Mutating a nanobody against a Streptomyces DUF952 protein

The target is a DUF952 domain-containing protein from Streptomyces: MIFHVVPLDDWLLAPDRPYSPRVLAEGGFIPCTAYESQALAIADTRFREAVGPVMTLMIDEHRLDARLRWEPSPQIYGRINRSAVAGMLEVERDHEGRALALAVWS

The starting nanobody binder, numbered sequentially along its chain: QVQLVESGGGLVQPGGSLRLSCVASGFTSRNYLDNWFRQAPGKEREFVAGVLSRGGRTYYADSVKGRFTVSRDDAKNTVYLQMNSLKPEDTGVYYCKRVDIIDGKGLWGQGTQVTVSS

Co-folded model of the target and the binder:
Amino acid sequence: MIFHVVPLDDWLLAPDRPYSPRVLAEGGFIPCTAYESQALAIADTRFREAVGPVMTLMIDEHRLDARLRWEPSPQIYGRINRSAVAGMLEVERDHEGRALALAVWS
Amino acid sequence: QVQLVESGGGLVQPGGSLRLSCVASGFTSRNYLDNWFRQAPGKEREFVAGVLSRGGRTYYADSVKGRFTVSRDDAKNTVYLQMNSLKPEDTGVYYCKRVDIIDGKGLWGQGTQVTVSS
Repeated sequence: MIFHVVPLDDWLLAPDRPYSPRVLAEGGFIPCTAYESQALAIADTRFREAVGPVMTLMIDEHRLDARLRWEPSPQIYGRINRSAVAGMLEVERDHEGRALALAVWS
Repeated sequence: QVQLVESGGGLVQPGGSLRLSCVASGFTSRNYLDNWFRQAPGKEREFVAGVLSRGGRTYYADSVKGRFTVSRDDAKNTVYLQMNSLKPEDTGVYYCKRVDIIDGKGLWGQGTQVTVSS
């Protein structure tokens, strides 16, 4: 199980296609984390000003179509097929946008 | 069969209030986002407010913060939009949309007309 932080609006923008974040187009891969604590830290540092829900994708690496490399963190070299997402965690944020916890959505 | 049905629209004077309802039926998903959108004549459909199915966290467009409140009644499978301090620029057709947040599949309601006119 690997993790990727995403604004929910971005995840939902083109739901009939594999997920292709801006970071993939700009850097050639999608950076992920091996642990929830690392995902929470990314949400706290990079998503404080997000207006809508911020989610952490729970990605089953065995269901992923794109190539996964560990350098040393997991990096996805391609789009994320939506069938690879096993679940989501909601990033709980305070009034300043600080990421406080990840809430399980089963 | 799944559907969303909006109701509660109407004609109201500036400063007035309306409460919109969106009744959902036939859905089995527990992981959804319910959004309200609106569309004025000649304009694109815009986000108004939303609520997540779990945790009840709500989100608002800047133009409606402090005036509109989105809420849910799980027993009735209904999403509400309480609209207070209505302005002429709030005029439009209001749509609810439910999206399964895992696969991104969504369904729109038919819309309900809100007209704010002096």

Every verdict on binding comes from a predicted interface, so structures and outcomes alike are computed, not measured.

1. Problem: With the starting design as the reference, is predicted binding worse or better with the binder mutations Leu33 to Asn and Asp100 to Gly? Solution: Worse. Leu33 in CDR1 grazes the target's helical Leu8 and Leu12, and Asp100 in CDR3 grazes Leu12. The mutant has no reliable pose. A polar amide may suit these leucines poorly, or glycine may loosen CDR3, but the effects cannot be separated.

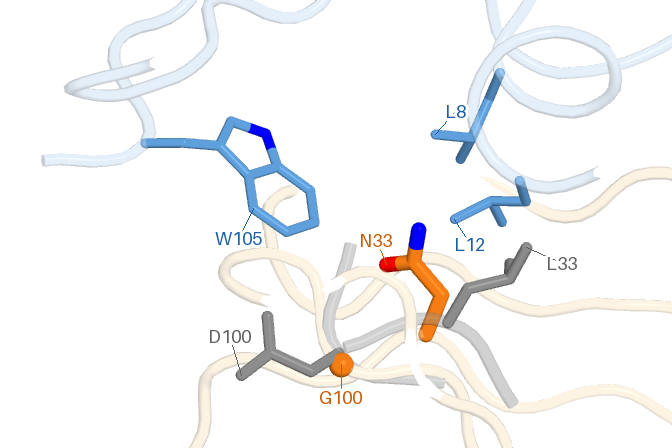
Leu33 to Asn and Asp100 to Gly, laid onto the earlier pose near target Leu8, Leu12 and Trp105, with old side chains gray, new ones orange and target residues blue. These views use one predicted model apiece and draw its polar contacts as dashes; the discussion ignores those that don't recur across predictions.

2. Problem: Do Leu52 to Ser and Lys105 to Asp improve the binder's predicted affinity? Solution: No, predicted affinity drops. The binder's Leu52 in CDR2 rests against target Pro53, Glu90 and Trp105, while its Lys105 in CDR3 makes no lasting contact. No dependable pose emerges. Small, polar serine probably cannot replace leucine between the proline and tryptophan rings, though the charge reversal may also matter.

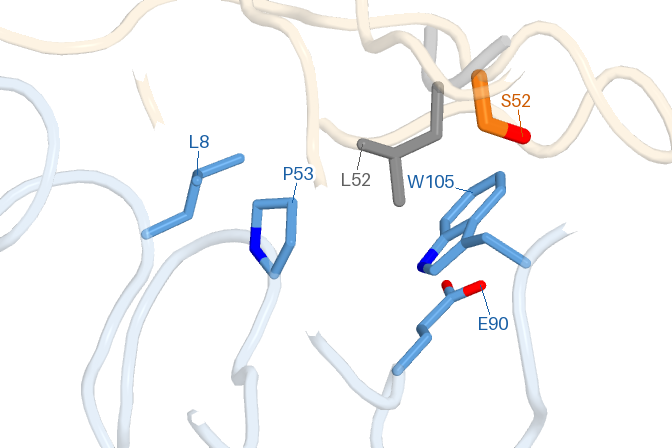
Leu52 to Ser, with target Leu8, Pro53, Glu90 and Trp105.

3. Problem: Would you estimate that Arg54 to Lys and Ile101 to Val strengthen, weaken or preserve binding? Solution: They strengthen it, by the computed estimate. Arg54 in CDR2 only packs against target Trp105, whereas Lys54 adds hydrogen bonding involving the backbone of each residue. Val101 in CDR3 keeps isoleucine's hydrophobic contacts with target Leu8, Met88 and Trp105, but loses the backbone hydrogen bond to Trp11. Elsewhere, binder Phe47 meets target Val51, binder Arg57 forms a salt bridge with target Glu92, and binder Ile102 leaves target Met88. The new polar contacts may explain the gain, though neither mutation is tested alone. This mutant becomes the reference.

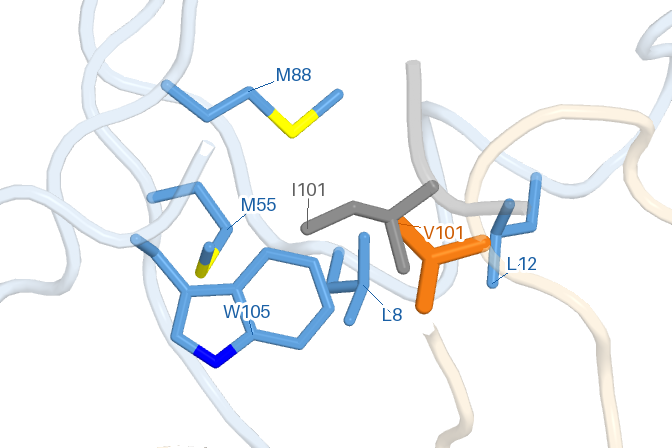
Ile101 to Val, with target Leu8, Leu12, Met55, Met88 and Trp105.

4. Problem: Is the mutant with Arg57 to Lys and Tyr59 to Trp predicted to enhance binding? Solution: No, it greatly reduces predicted binding. In CDR2, Arg57 lies against target Glu90 and pairs with Glu92, while Tyr59 covers the target's Gly52 and Pro53 loop and hydrogen bonds to Glu90. The mutant cannot be placed with confidence. Lysine keeps the charge with less reach, and tryptophan is bulkier and lacks the hydroxyl, so either could spoil the fit.

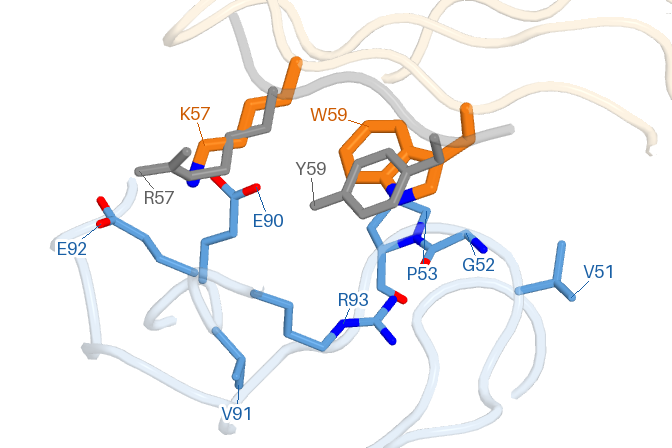
Arg57 to Lys and Tyr59 to Trp, with target Gly52, Pro53, Glu90 and Glu92.

5. Problem: Do Arg57 to Tyr and Tyr59 to Asn make this a weaker binder in the prediction? Solution: Yes, it is predicted to be far weaker. The pose is again uncertain. Tyr57 cannot form arginine's salt bridge to target Glu92, and Asn59 has no ring to lay over target Gly52 and Pro53. Either loss could contribute.

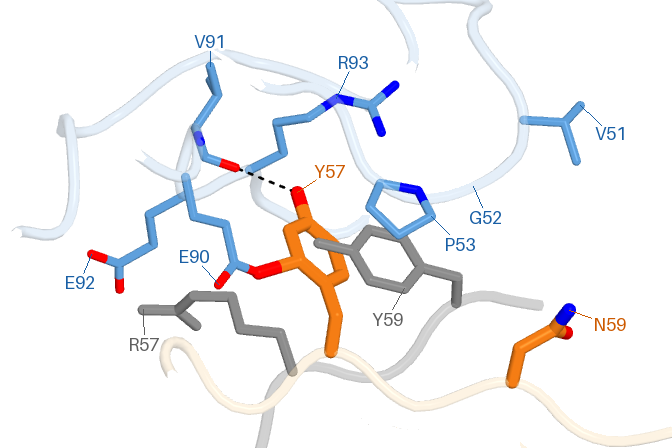
Arg57 to Tyr and Tyr59 to Asn, with target Gly52, Pro53, Glu90 and Glu92.

6. Problem: Can Tyr59 to His and Asp100 to Gln be regarded as beneficial for predicted engagement of the target? Solution: No, they are predicted to be detrimental. His59 still covers target Gly52 and Pro53 but lacks tyrosine's hydrogen bond to Glu90. Gln100, like aspartate, only brushes target Leu12. Binder Val101 and Ile102 gain backbone hydrogen bonds to target Trp11, and Ile102 returns to target Met88, while binder Phe47 leaves target Val51. The smaller ring may fit less well, but these mixed changes give no clear cause.

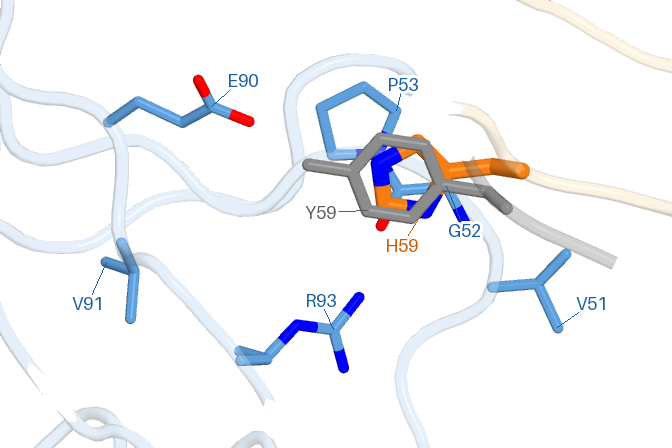
Tyr59 to His, with target Val51, Gly52, Pro53 and Glu90.

7. Problem: Is modelled binding worse or better with Tyr59 to Gly and Val99 to Leu? Solution: Far worse. No trustworthy pose is found. Glycine removes the whole side chain that lies on target Gly52 and Pro53 and reaches Glu90. In CDR3, Val99 already touches target Leu12, so a larger leucine could crowd that spot. The missing ring is a plausible cause, though it is not isolated.

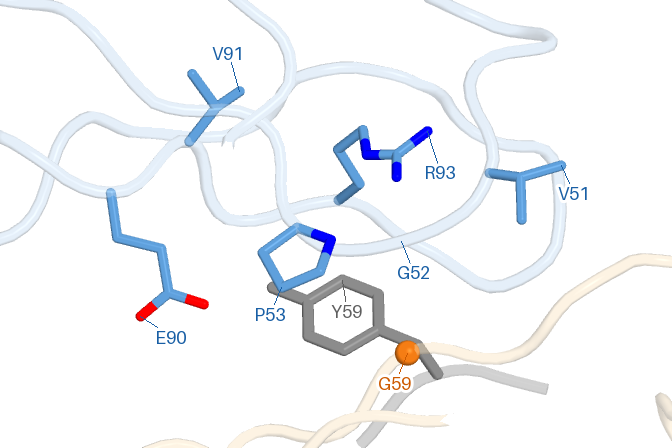
Tyr59 to Gly, with target Val51, Gly52, Pro53 and Glu90.

8. Problem: Does Arg57 to Leu improve the binder's expected affinity? Solution: No, expected affinity drops sharply. Arginine lies along target Glu90 and forms a salt bridge with Glu92, whereas the leucine mutant has no convincing pose. This mutation comes alone, suggesting that the current reference relies on arginine beside these acidic residues.

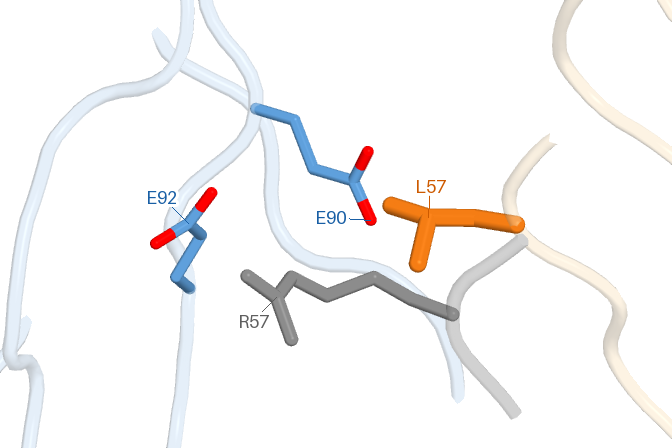
Arg57 to Leu, with target Glu90 and Glu92.

9. Problem: What is your best estimate for Leu33 to Met and Lys54 to Thr: do they strengthen, weaken or preserve binding? Solution: They weaken it greatly, by the computed estimate. In the reference, Leu33 packs against target Leu8, and Lys54 both lies against and hydrogen bonds to target Trp105. The mutant's placement is unresolved. Threonine may be too short to stand in for lysine, and long, flexible methionine may fit poorly beside Leu8.

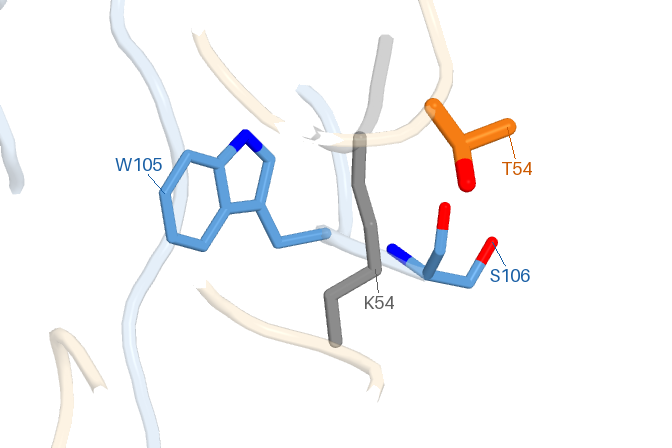
Lys54 to Thr, with target Trp105 and Ser106.

10. Problem: Does the mutant with Leu33 to Thr and Leu52 to Pro enhance modelled binding? Solution: No, modelled binding falls steeply. No reliable pose remains. Threonine brings a hydroxyl to the site facing target Leu8. Proline replaces the leucine touching target Pro53, Glu90 and Trp105, and its constrained backbone could distort CDR2. Either change could be responsible.

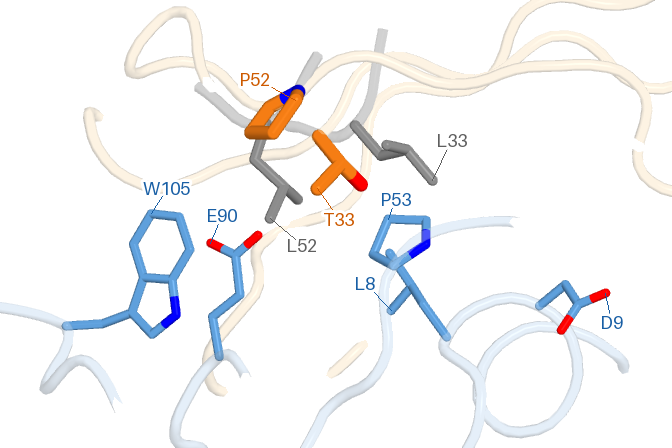
Leu33 to Thr and Leu52 to Pro, with target Leu8, Pro53, Glu90 and Trp105.

11. Problem: Is Gly104 to Glu expected to make this a weaker binder? Solution: Yes, it is expected to be much weaker. Gly104 in CDR3 only skims target Leu12 and Pro15, yet this lone mutation leaves the pose in doubt. The slight contact does not explain so large a loss. The loop may need glycine's backbone freedom, or there may be no room for a charged side chain beside these nonpolar residues.

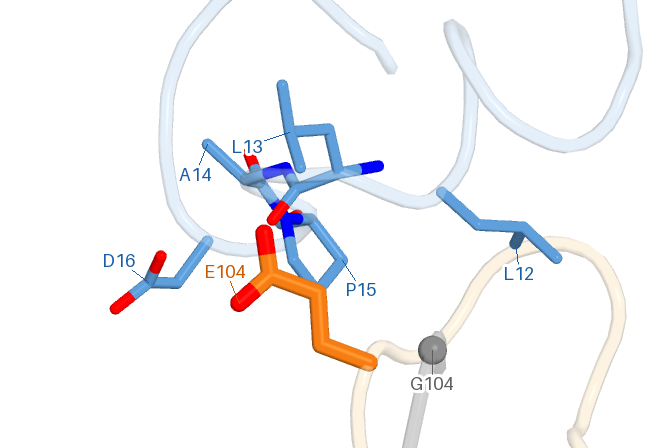
Gly104 to Glu, laid onto the earlier pose near target Leu12, Pro15 and Asp16.

12. Problem: Can Leu33 to Val and Val99 to Asn be regarded as beneficial for modelled engagement? Solution: Yes, they are predicted to be highly beneficial. Val33 keeps the contact with target Leu8, and Asn99 keeps that with target Leu12. Binder Val101 and Ile102 gain backbone hydrogen bonds to target Trp11, and Ile102 packs against target Met88, while binder Arg57 stops packing against target Glu90. The pair may let CDR3 sit better on the helix. However, the same CDR3 contacts appear in mutant 6, so they cannot fully explain the gain, and neither mutation can take sole credit. This mutant becomes the reference.

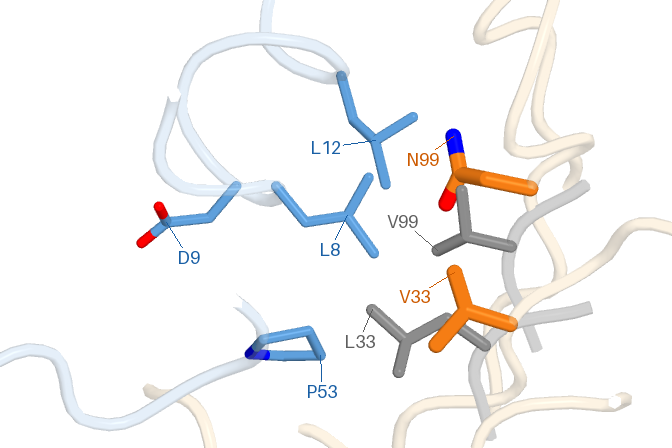
Leu33 to Val and Val99 to Asn, with target Leu8, Asp9, Leu12 and Pro53.

13. Problem: Is predicted binding worse or better with Tyr32 to Val? Solution: Neither; it is about the same. Tyr32 in CDR1 makes only glancing contact with target Trp105, and so does valine, which suggests that the ring adds little to the interface. The reference keeps Tyr32.

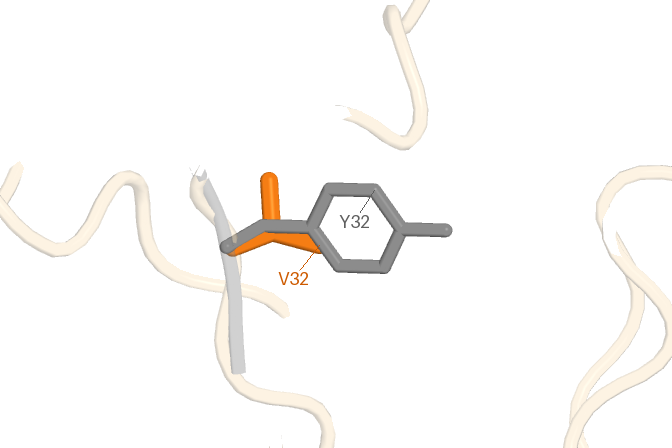
Tyr32 to Val, with no target residue close enough to be drawn.

14. Problem: Does Arg57 to Leu improve the predicted affinity of the current reference? Solution: Yes, predicted affinity improves. Here arginine forms a salt bridge with target Glu90 and rests against Glu92. Leucine gives these up to pack on target Pro53, a suitable nonpolar partner. Binder Lys54 gains a backbone hydrogen bond to target Trp105, while binder Leu52 loses contact with target Glu90. The same mutation fares very badly in mutant 8, before Val33 and Asn99 are present, so that pair may steady the interface enough to make the salt bridge dispensable. This mutant becomes the reference.

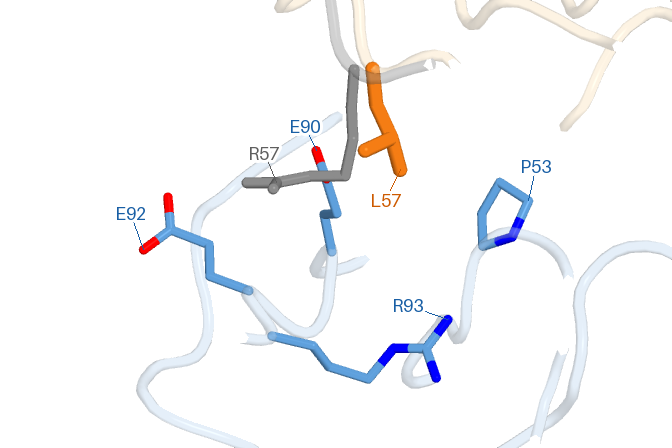
Arg57 to Leu, with target Pro53, Glu90, Glu92 and Arg93.

15. Problem: Would you estimate that Leu57 to Glu and Tyr59 to Asp strengthen, weaken or preserve binding? Solution: They weaken it greatly, by the computed estimate. Both original side chains lie on target Pro53, and tyrosine also covers Gly52. The mutant adopts a different pose. Glu57 pairs with target Arg22 but sits near the like-charged Asp10, while Asp59 pairs with target Arg17 and touches Leu13 and Ala14. The acids probably suit the original site poorly, with its proline and nearby glutamates.

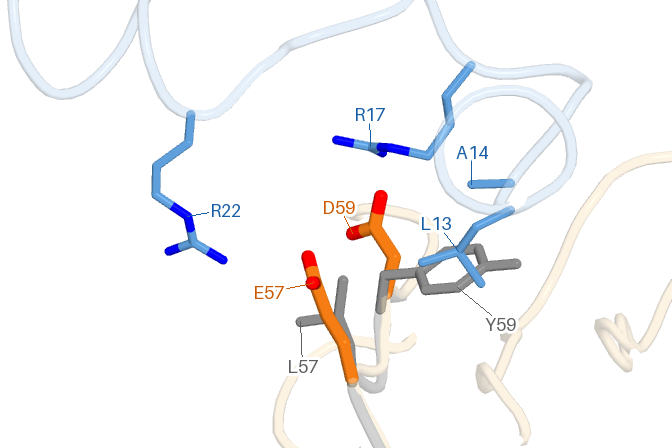
Leu57 to Glu and Tyr59 to Asp, with the old binder laid onto the new pose near target Leu13, Ala14, Arg17 and Arg22.

16. Problem: Does the mutant with Leu57 to Ser and Asp103 to Pro enhance predicted binding? Solution: No, it greatly reduces predicted binding. Ser57 trades packing on target Pro53 for a hydrogen bond to Glu90. In CDR3, Asp103 hardly reaches target Pro15 and Arg82, whereas Pro103 packs against Arg82 and forms a backbone hydrogen bond with it. Meanwhile, binder Lys54 loses its hydrogen bond to the backbone of target Trp105, binder Val101 leaves target Leu8, and binder Ile102 loses its backbone bond to target Trp11. These losses seem to outweigh the new contacts.

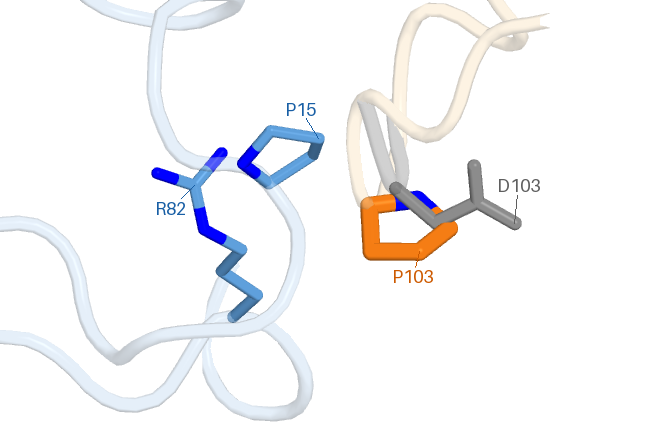
Asp103 to Pro, with target Pro15 and Arg82.

The best design overall is mutant 14, which carries Leu33 to Val, Arg54 to Lys, Arg57 to Leu, Val99 to Asn and Ile101 to Val. It has a confidently modelled interface and is predicted to bind far better than the start.

Its sequence is: QVQLVESGGGLVQPGGSLRLSCVASGFTSRNYVDNWFRQAPGKEREFVAGVLSKGGLTYYADSVKGRFTVSRDDAKNTVYLQMNSLKPEDTGVYYCKRNDVIDGKGLWGQGTQVTVSS

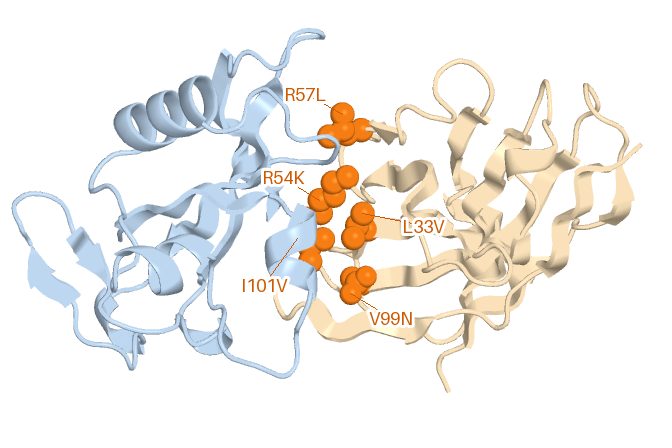
The whole final complex, with the target pale blue, the binder pale orange and side chains that differ from the start as orange spheres.

For this target, the predictions favor a largely nonpolar interface supported by backbone hydrogen bonds. At the target's helix, they favor compact binder residues: Val33 against Leu8, together with Asn99 against Leu12. Binder Val101 spans target Leu8, Met88 and Trp105, binder Ile102 adds to the cover on Met88, and both bond through their backbones to target Trp11. Around target Trp105, the favored binder residues are Asn31, hydrophobic Leu52 and a long, hydrogen-bonding Lys54. Target Pro53 is best covered by binder Leu52, aromatic Tyr59 and Leu57, although Leu57 helps only with Val33 and Asn99 in place. Binder position 32 tolerates valine.

The predictions disfavor glutamate in place of binder Gly104. With less certainty, since the mutations come in pairs, they also disfavor replacing binder Leu52 or Tyr59, shortening Lys54 to threonine, putting asparagine, threonine or methionine at 33, and putting acids at 57 and 59. New salt bridges or hydrogen bonds are not favored when they come at the cost of the central contacts.